# A nanobody against a putative Fis-like DNA-binding protein

The target is a putative Fis-like DNA-binding protein from Pseudomonadota.

Target sequence: MNVVPSRPEVSRGSPKSPLREHVAQVVRRYLRDLDGCDVNDLYNMVLHEMEIPLLVEVLNHCEGNQSRAAALLGIHRATLRKKLKEYGLV

Starting nanobody, numbered sequentially: EVQLQASGGGLVQPGGSLRLSCAASGIISDYIVYSWYRQAPGKQREVVATITPGGFANYQDSVEGRFTISRDMAKNTVYLQMNSLKPEDTAVYFCNALDYAGGIIHYWGQGTQVTVSS

Modelled complex:
């Protein structure tokens, strides 16, 4: 795959992932539109935009098995369950 | 934008069964988690069951084994089959659609009352 191919990209954690570009663009636009208003939720706003689709897609891939999903995500089962409850997914 | 119409509530004796329906219409993406919530008098609204786009369900511990969430993709309708009903299941039940690719937006149906009493 990586032997002088025309596409050296497309792996998880790739520096050229479209996800990183979307996040940067959204955050840049949000910060540009600020005019001195208090911003007290930007971190959670961005985190939820990324985390909720991640959790649903992984759960779907794992056929609803939370233990398999936690293992795939690299987090403890209790951590996953807490996040799922926070988002109304369980 | 998703619009939800819930129905099927009613009065039932303990041990009885009810089936709630939630018809979804409007712009329905492939990135929707459907849920049933309930809110008992004086209590916070709580999630009862969820179903992923792939059809995989999760349940609140107190209803697991008694309630089943399902959907008919052709009709864009989500169901909650409630068996072995108990007085503590008495609540207003709401269906919810979470579009997790369209801005993390929850769409709510109107509630339908379920009353379990002798």
């Amino acid at each position: 795959m990586n032997v002088v191919p025309s596409r050296p990209e497309v792996s998880r954690g790739s520096p050229k992932s479209p996800l990183r570009e979307h996040v940067a663009q959204v955050v840049r636009r949000y910060l540009r539109d600020l005019d001195g208003c208090d911003v007290n939720d930007l971190y959670n706003m961005v985190l939820h935009e990324m985390e909720i689709p991640l959790l649903v897609e992984v759960l779907n891939h794992c056929e609803g098995n939370q233990s398999r999903a936690a293992a795939l995500l690299g987090i403890h089962r209790a951590t996953l369950r807490k996040k799922l409850k926070e988002y109304g997914l369980v | 934008e998703v619009q939800l119409q819930a129905s099927g509530g009613g009065l039932v004796q303990p041990g009885g069964s009810l089936r709630l329906s939630c018809a979804a219409s409007g712009i329905i993406s492939d990135y929707i988690v459907y849920s049933w919530y309930r809110q008992a008098p004086g209590k916070q609204r709580e999630v009862v069951a969820t179903i992923t786009p792939g059809g995989f369900a999760n349940y609140q511990d107190s209803v697991e084994g008694r309630f089943t969430i399902s959907r008919d993709m052709a009709k864009n309708t989500v169901y909650l089959q409630m068996n072995s009903l108990k007085p503590e299941d008495t609540a207003v039940y709401f269906c919810n659609a979470l579009d997790y690719a369209g801005g993390i937006i929850h769409y709510w149906g109107q509630g339908t009352q379920v009353t379990v009493s002798s």

All structures and binding effects here are computational predictions, not measurements.

## The CDR loops and the target helix

Might the V33Y, F56N, Y100H variant be expected to bind more poorly?

Result: Yes, much more poorly, and it cannot be placed reliably. In the starting binder, Val33 touches target Val56 and Leu89, Phe56 lies against Asn60 and Glu63, and Tyr100 covers Pro53 and Val56 while hydrogen-bonding to Glu57. Crowding at 33 or lost aromatic surface could be responsible.

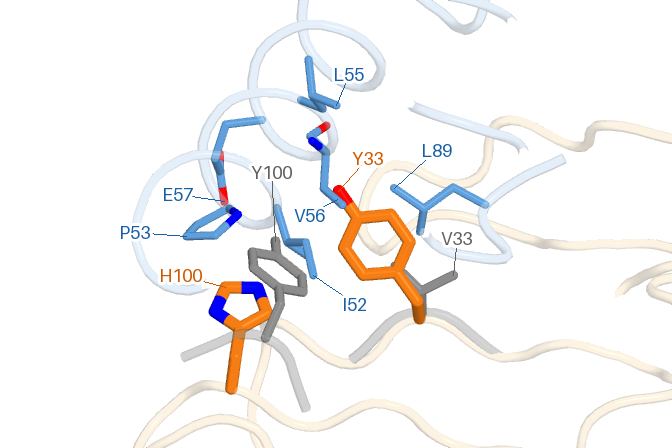
Y100H and V33Y, overlaid on the starting pose near target Pro53, Val56, Glu57 and Leu89, with old side chains gray, new ones orange and target residues blue. The close-ups each come from a single predicted structure, whose polar contacts are dashed; the description keeps to bonds found in a majority of the models.

Following T50D, T52S and G103H, how does predicted binding compare?

Result: It is far worse, with no dependable pose. Binder Thr50 touches target Leu89 and hydrogen-bonds to its backbone, Thr52 bonds to Asn60, and Gly103 grazes Glu49. Burying a charged aspartate beside leucine may be costly, though that substitution is not tested alone.

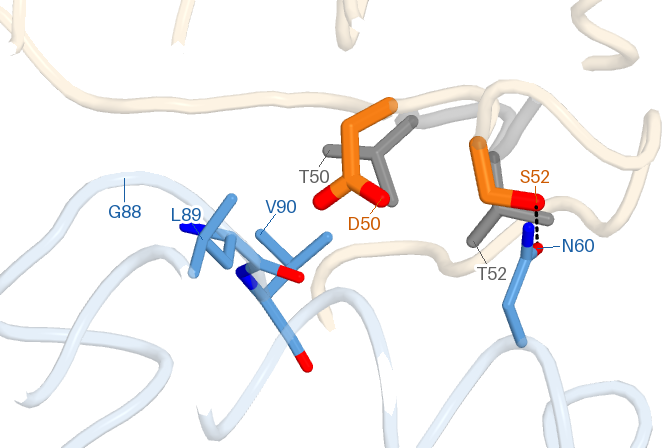
T50D and T52S near target Asn60 and Leu89.

Are Y31E, T52I and I104L together predicted to strengthen or weaken binding?

Result: Neither. Binder Ile52 trades the hydrogen bond to target Asn60 for packing against Val56, Leu59 and Asn60, while Phe56 loses its Asn60 contact. Glu31 brings a like charge near target Glu57, and Leu104 retains contact with target Glu49 and Ile52. Gains and losses may cancel.

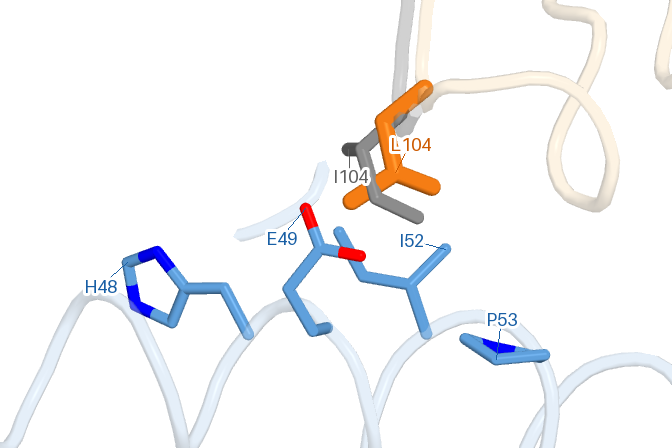
I104L beside target Glu49 and Ile52.

## CDR2 beside target Asn60

What is the predicted binding consequence of P53N?

Result: Improvement. Binder Pro53 only brushes target Val56 and Asn60, whereas asparagine hydrogen-bonds to Asn60, a pairing of amides that plausibly explains the gain. Binder Thr50 shifts its backbone partner from target Leu89 to Gly88, and Tyr100 loses some packing with Glu57. This becomes the best design so far.

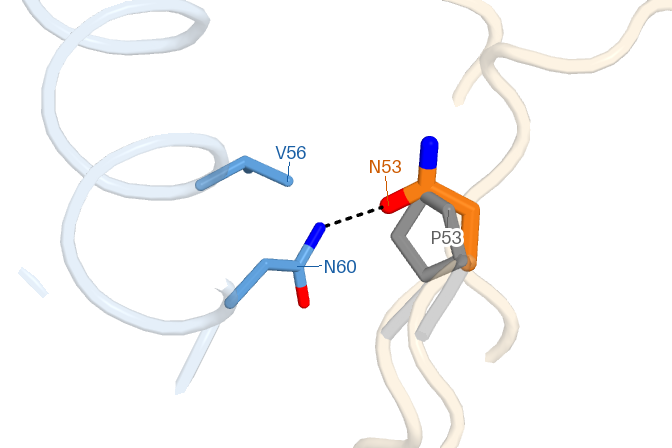
P53N beside target Val56 and Asn60.

With G54K, would you expect a stronger or weaker binder?

Result: Neither; predicted binding is comparable. The binder's backbone hydrogen bond from Gly54 to target Asn60 gives way to packing by lysine, apparently an even exchange. Binder Tyr100 regains its packing with target Glu57, while Val33 loses Leu89. Glycine stays.

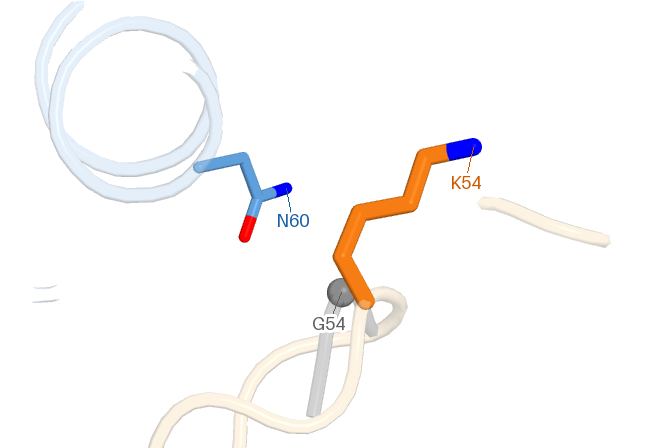
G54K beside target Asn60.

## The edges of the interface

Do Y31M and I104V make the modelled binder stickier?

Result: No, less sticky. Binder residue 31 still only skims target Glu57, and Val104 meets target Glu49 and Ile52 as isoleucine does. The contacts do not explain the decline, although the smaller valine may fill its space less well.

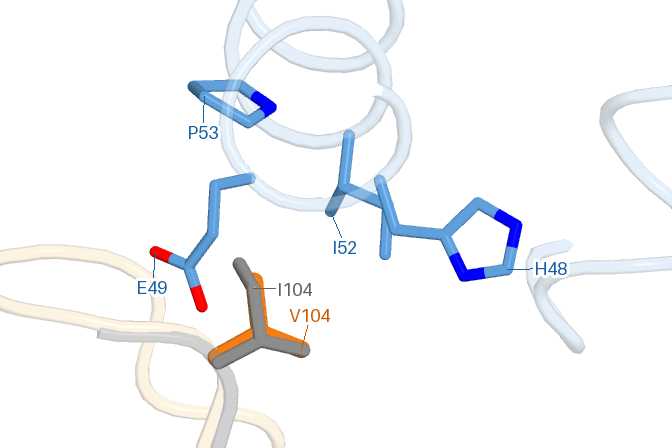
I104V beside target Glu49 and Ile52.

Might the N58Q, H106R variant be expected to bind more poorly?

Result: No; it should bind better. Binder Gln58 keeps asparagine's hydrogen bond to target Gln66 and its contact with Val90, and adds a bond to the Gly64 backbone. Arg106 bonds to the backbone of target Tyr87, which histidine hardly reaches. Either longer side chain may help, despite binder Val33 losing contact with Leu89. Both enter the best design so far.

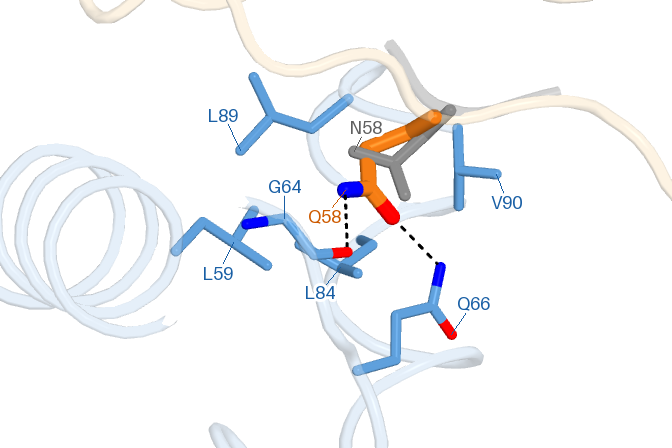
N58Q among target Gly64, Gln66 and Val90.

Following F56Y, how does predicted binding compare with the best design so far?

Result: It is comparable. Either ring at binder position 56 rests against target Asn60, Glu63 and Gly64, and the added hydroxyl finds no hydrogen-bond partner on the target. Phenylalanine stays.

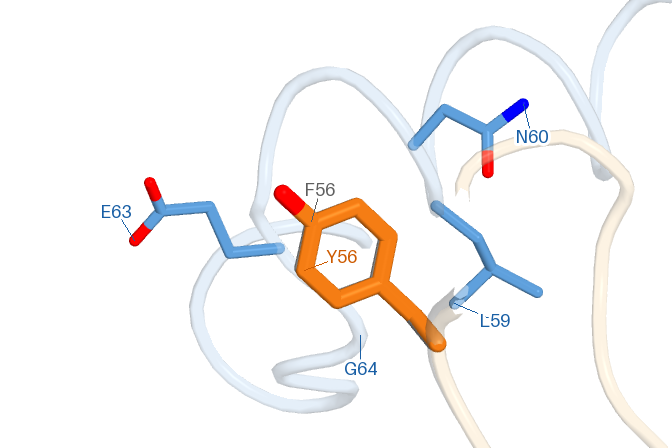
F56Y against target Asn60, Glu63 and Gly64.

Are Y100H, I104G and R106K together predicted to strengthen or weaken binding?

Result: To weaken it greatly, leaving the pose uncertain. All three alter CDR3 contacts: Tyr100 with target Pro53, Val56 and Glu57, Ile104 with Glu49 and Ile52, and Arg106 with Tyr87. A smaller ring and a missing side chain probably leave the target helix poorly covered.

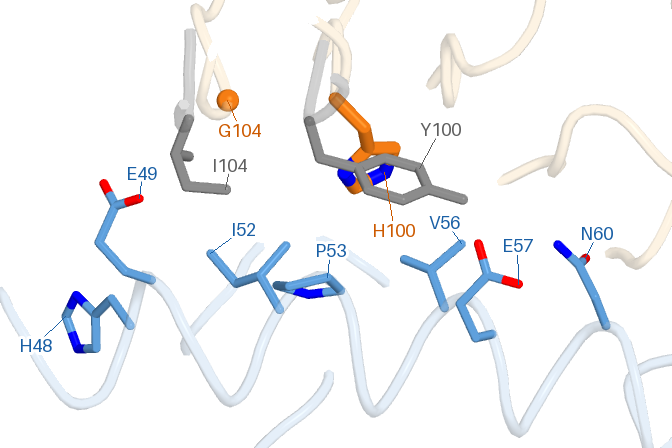
Y100H and I104G, overlaid on the earlier pose near target Glu49, Ile52, Pro53 and Val56.

## The CDR2 face and its CDR3 neighbours

What is the predicted effect of G54V on binding?

Result: None. Like lysine, valine at binder position 54 replaces the backbone hydrogen bond to target Asn60 with packing. The position seems tolerant, and the substitution is not kept.

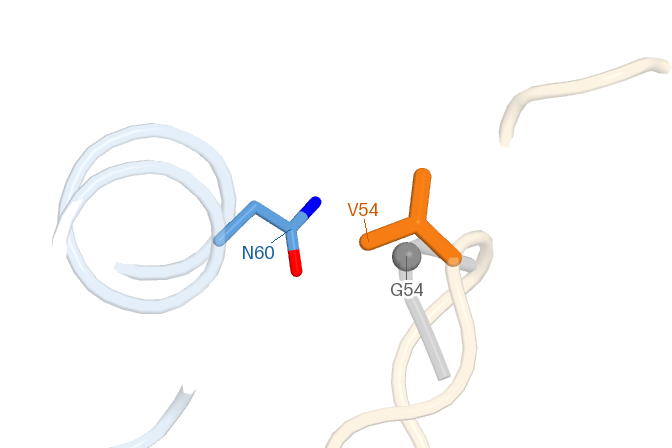
G54V beside target Asn60.

With T50A, G54K and F56Y, would you expect a stronger or weaker binder?

Result: Stronger, by prediction. Binder Ala50 gives up threonine's hydrogen bonds to the target Gly88 and Leu89 backbone but still touches Leu89. Lys54 leans on Asn60, and Tyr56 keeps phenylalanine's partners. Binder Val33 recovers its Leu89 contact, and the Ile104 backbone gains a bond to Glu49.

G54K and F56Y each made little difference earlier, so a small nonpolar residue at 50 may let the surfaces settle together, but T50A is never isolated. All three join the best design so far.

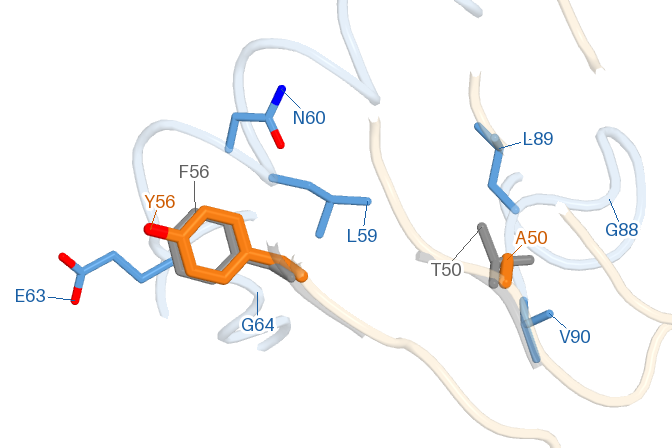
F56Y and T50A near target Asn60, Glu63, Gly64 and Leu89.

Does I104L make the modelled binder stickier?

Result: No, about equally sticky. Binder Leu104 reaches target His48 as well as Glu49 and Ile52 but loses the backbone bond to Glu49, while Tyr100 adds packing with Glu57. The two isomers appear interchangeable, and isoleucine stays.

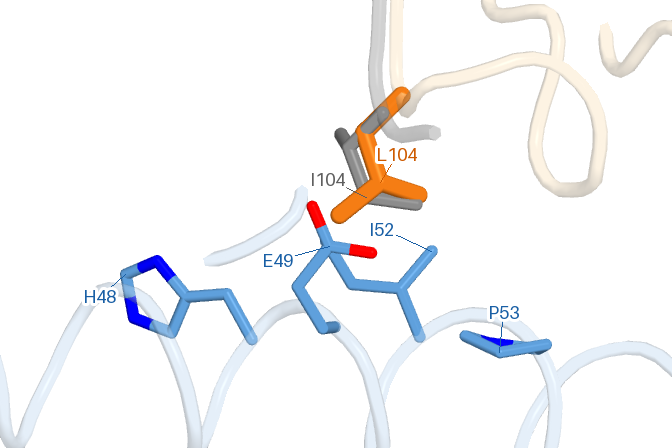
I104L beside target His48, Glu49 and Ile52.

Might the T52S variant be expected to bind more poorly?

Result: No; binding should be similar. Serine preserves the binder's hydrogen bond to target Asn60, suggesting that threonine's methyl group adds little. Threonine stays.

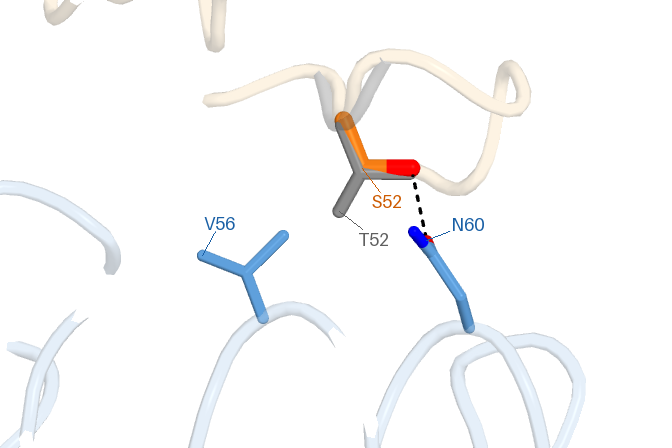
T52S beside target Val56 and Asn60.

## From the helix to the target's tail

Following T52P, Y100S and I104P, how does predicted binding compare?

Result: It is far worse, and no trustworthy pose emerges. Proline at binder position 52 lacks the hydroxyl that bonds to target Asn60, and serine at 100 lacks the ring covering Pro53 and Val56. Pro104 has no backbone NH to donate and may distort CDR3. Any of these could contribute.

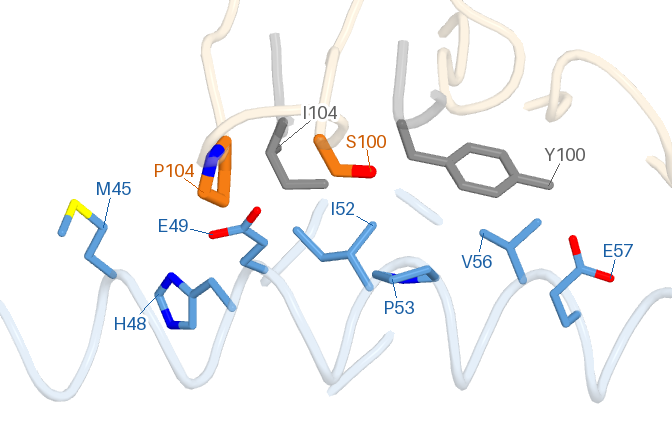
I104P and Y100S near target Glu49, Ile52, Pro53 and Val56.

Are N53L and L98G together predicted to strengthen or weaken binding?

Result: To weaken it sharply, with no reliable placement. Leucine cannot make binder Asn53's hydrogen bond to target Asn60. Binder Leu98 has only slight contact with target Ile52, Tyr87 and Leu89, but glycine there might leave a cavity or loosen CDR3.

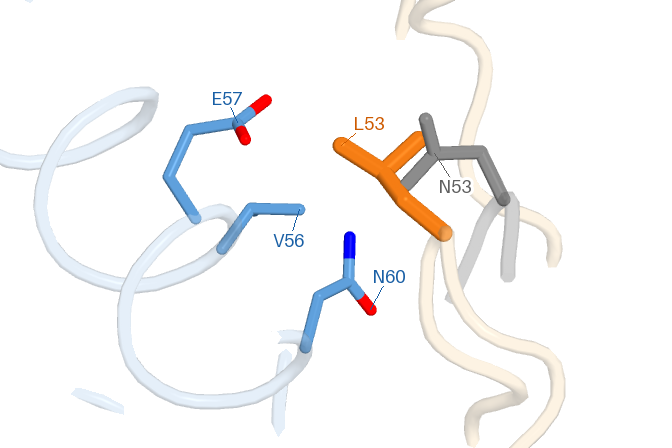
N53L, overlaid on the earlier pose near target Val56 and Asn60.

What is the predicted effect of Y59W on binding?

Result: None. Either ring at binder position 59 only grazes target Val90, so the extra bulk seems to offer little. Binder Gln58 loses some packing with Gln66, and tyrosine stays.

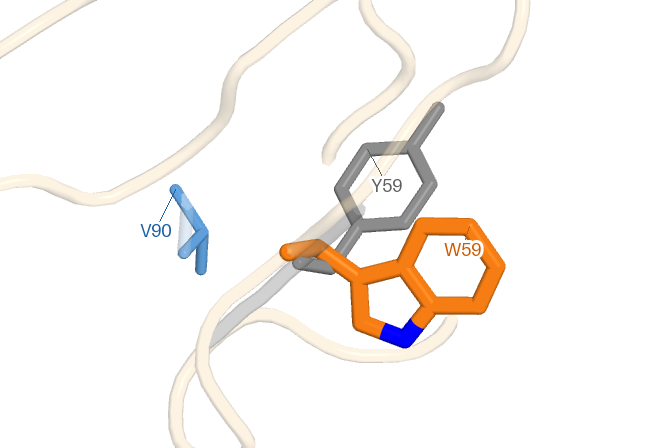
Y59W near target Val90.

With K54S, Y56T and R106Y, would you expect a stronger or weaker binder?

Result: Weaker, by prediction. Binder Ser54 adds a hydrogen bond to target Asn60, and Tyr106 keeps the bond to the Tyr87 backbone. However, Thr56 scarcely reaches the surface that tyrosine covers. Binder Thr52 gains contact with target Val56, but Gln58 loses packing with Gln66 and Ile104 its bond to Glu49. The missing ring is a plausible cause.

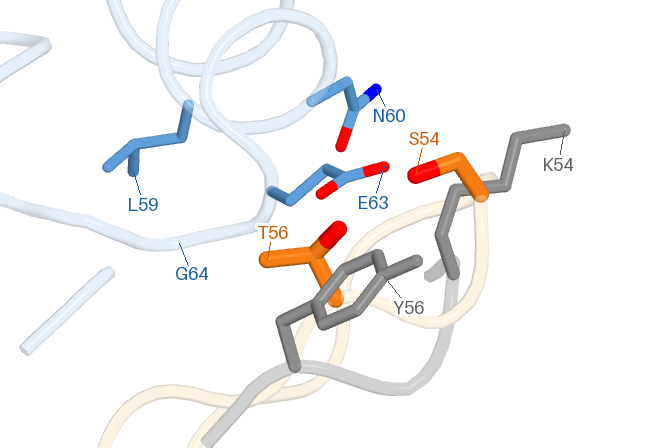
Y56T and K54S near target Asn60, Glu63 and Gly64.

Do Y56T, Q58N and R106H make the modelled binder stickier?

Result: No, less sticky. Binder Thr56 hydrogen-bonds to target Asn60 but gives up the ring's packing. Asn58 no longer reaches Leu59 or the Gly64 backbone, and His106 loses the bond to Tyr87. Again binder Thr52 gains target Val56 while Ile104 loses its Glu49 bond. Shorter side chains seem to cover this surface less well.

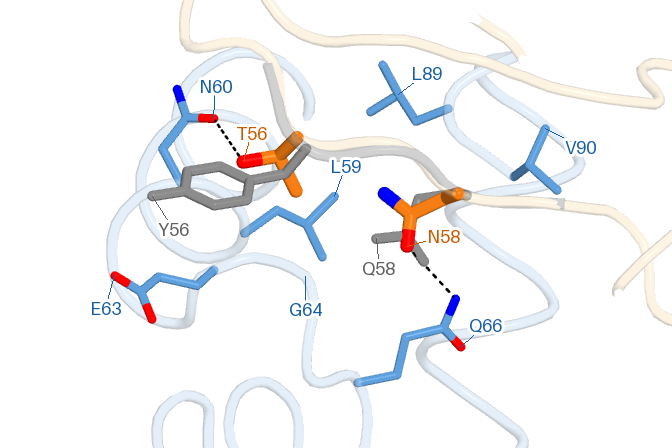
Q58N and Y56T near target Asn60, Gly64, Gln66 and Val90.

## The whole interface

The best design overall carries T50A, P53N, G54K, F56Y, N58Q and H106R. It is predicted to bind far better than the starting nanobody, and its interface is modelled with confidence.

Final sequence: EVQLQASGGGLVQPGGSLRLSCAASGIISDYIVYSWYRQAPGKQREVVAAITNKGYAQYQDSVEGRFTISRDMAKNTVYLQMNSLKPEDTAVYFCNALDYAGGIIRYWGQGTQVTVSS

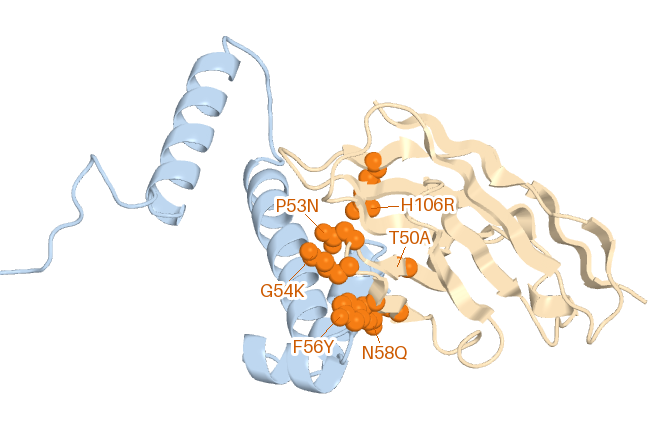
The final complex, with the target pale blue, the binder pale orange and side chains that differ from the start as orange spheres.

Along the target helix, the predictions favor nonpolar cover: binder Tyr100 over Pro53 and Val56, with a hydrogen bond to Glu57, and isoleucine or leucine at 104 against Glu49 and Ile52. Near target Leu89 and Val90, they favor compact nonpolar residues, namely binder Val33, Val47 and Ala50.

Around target Asn60, they favor asparagine at binder position 53 and an aromatic ring at 56. Threonine or serine serves at 52, while 54 and 59 tolerate the changes tried. At the edges, long polar side chains fare well together: binder Gln58 reaching target Gly64 and Gln66, and Arg106 reaching the Tyr87 backbone.

The predictions disfavor combinations that shrink binder positions 56, 98, 100 or 104, put bulk at 33 or charge at 50, or introduce proline at 52 and 104. These cautions come from grouped substitutions, so each one's individual cost remains uncertain.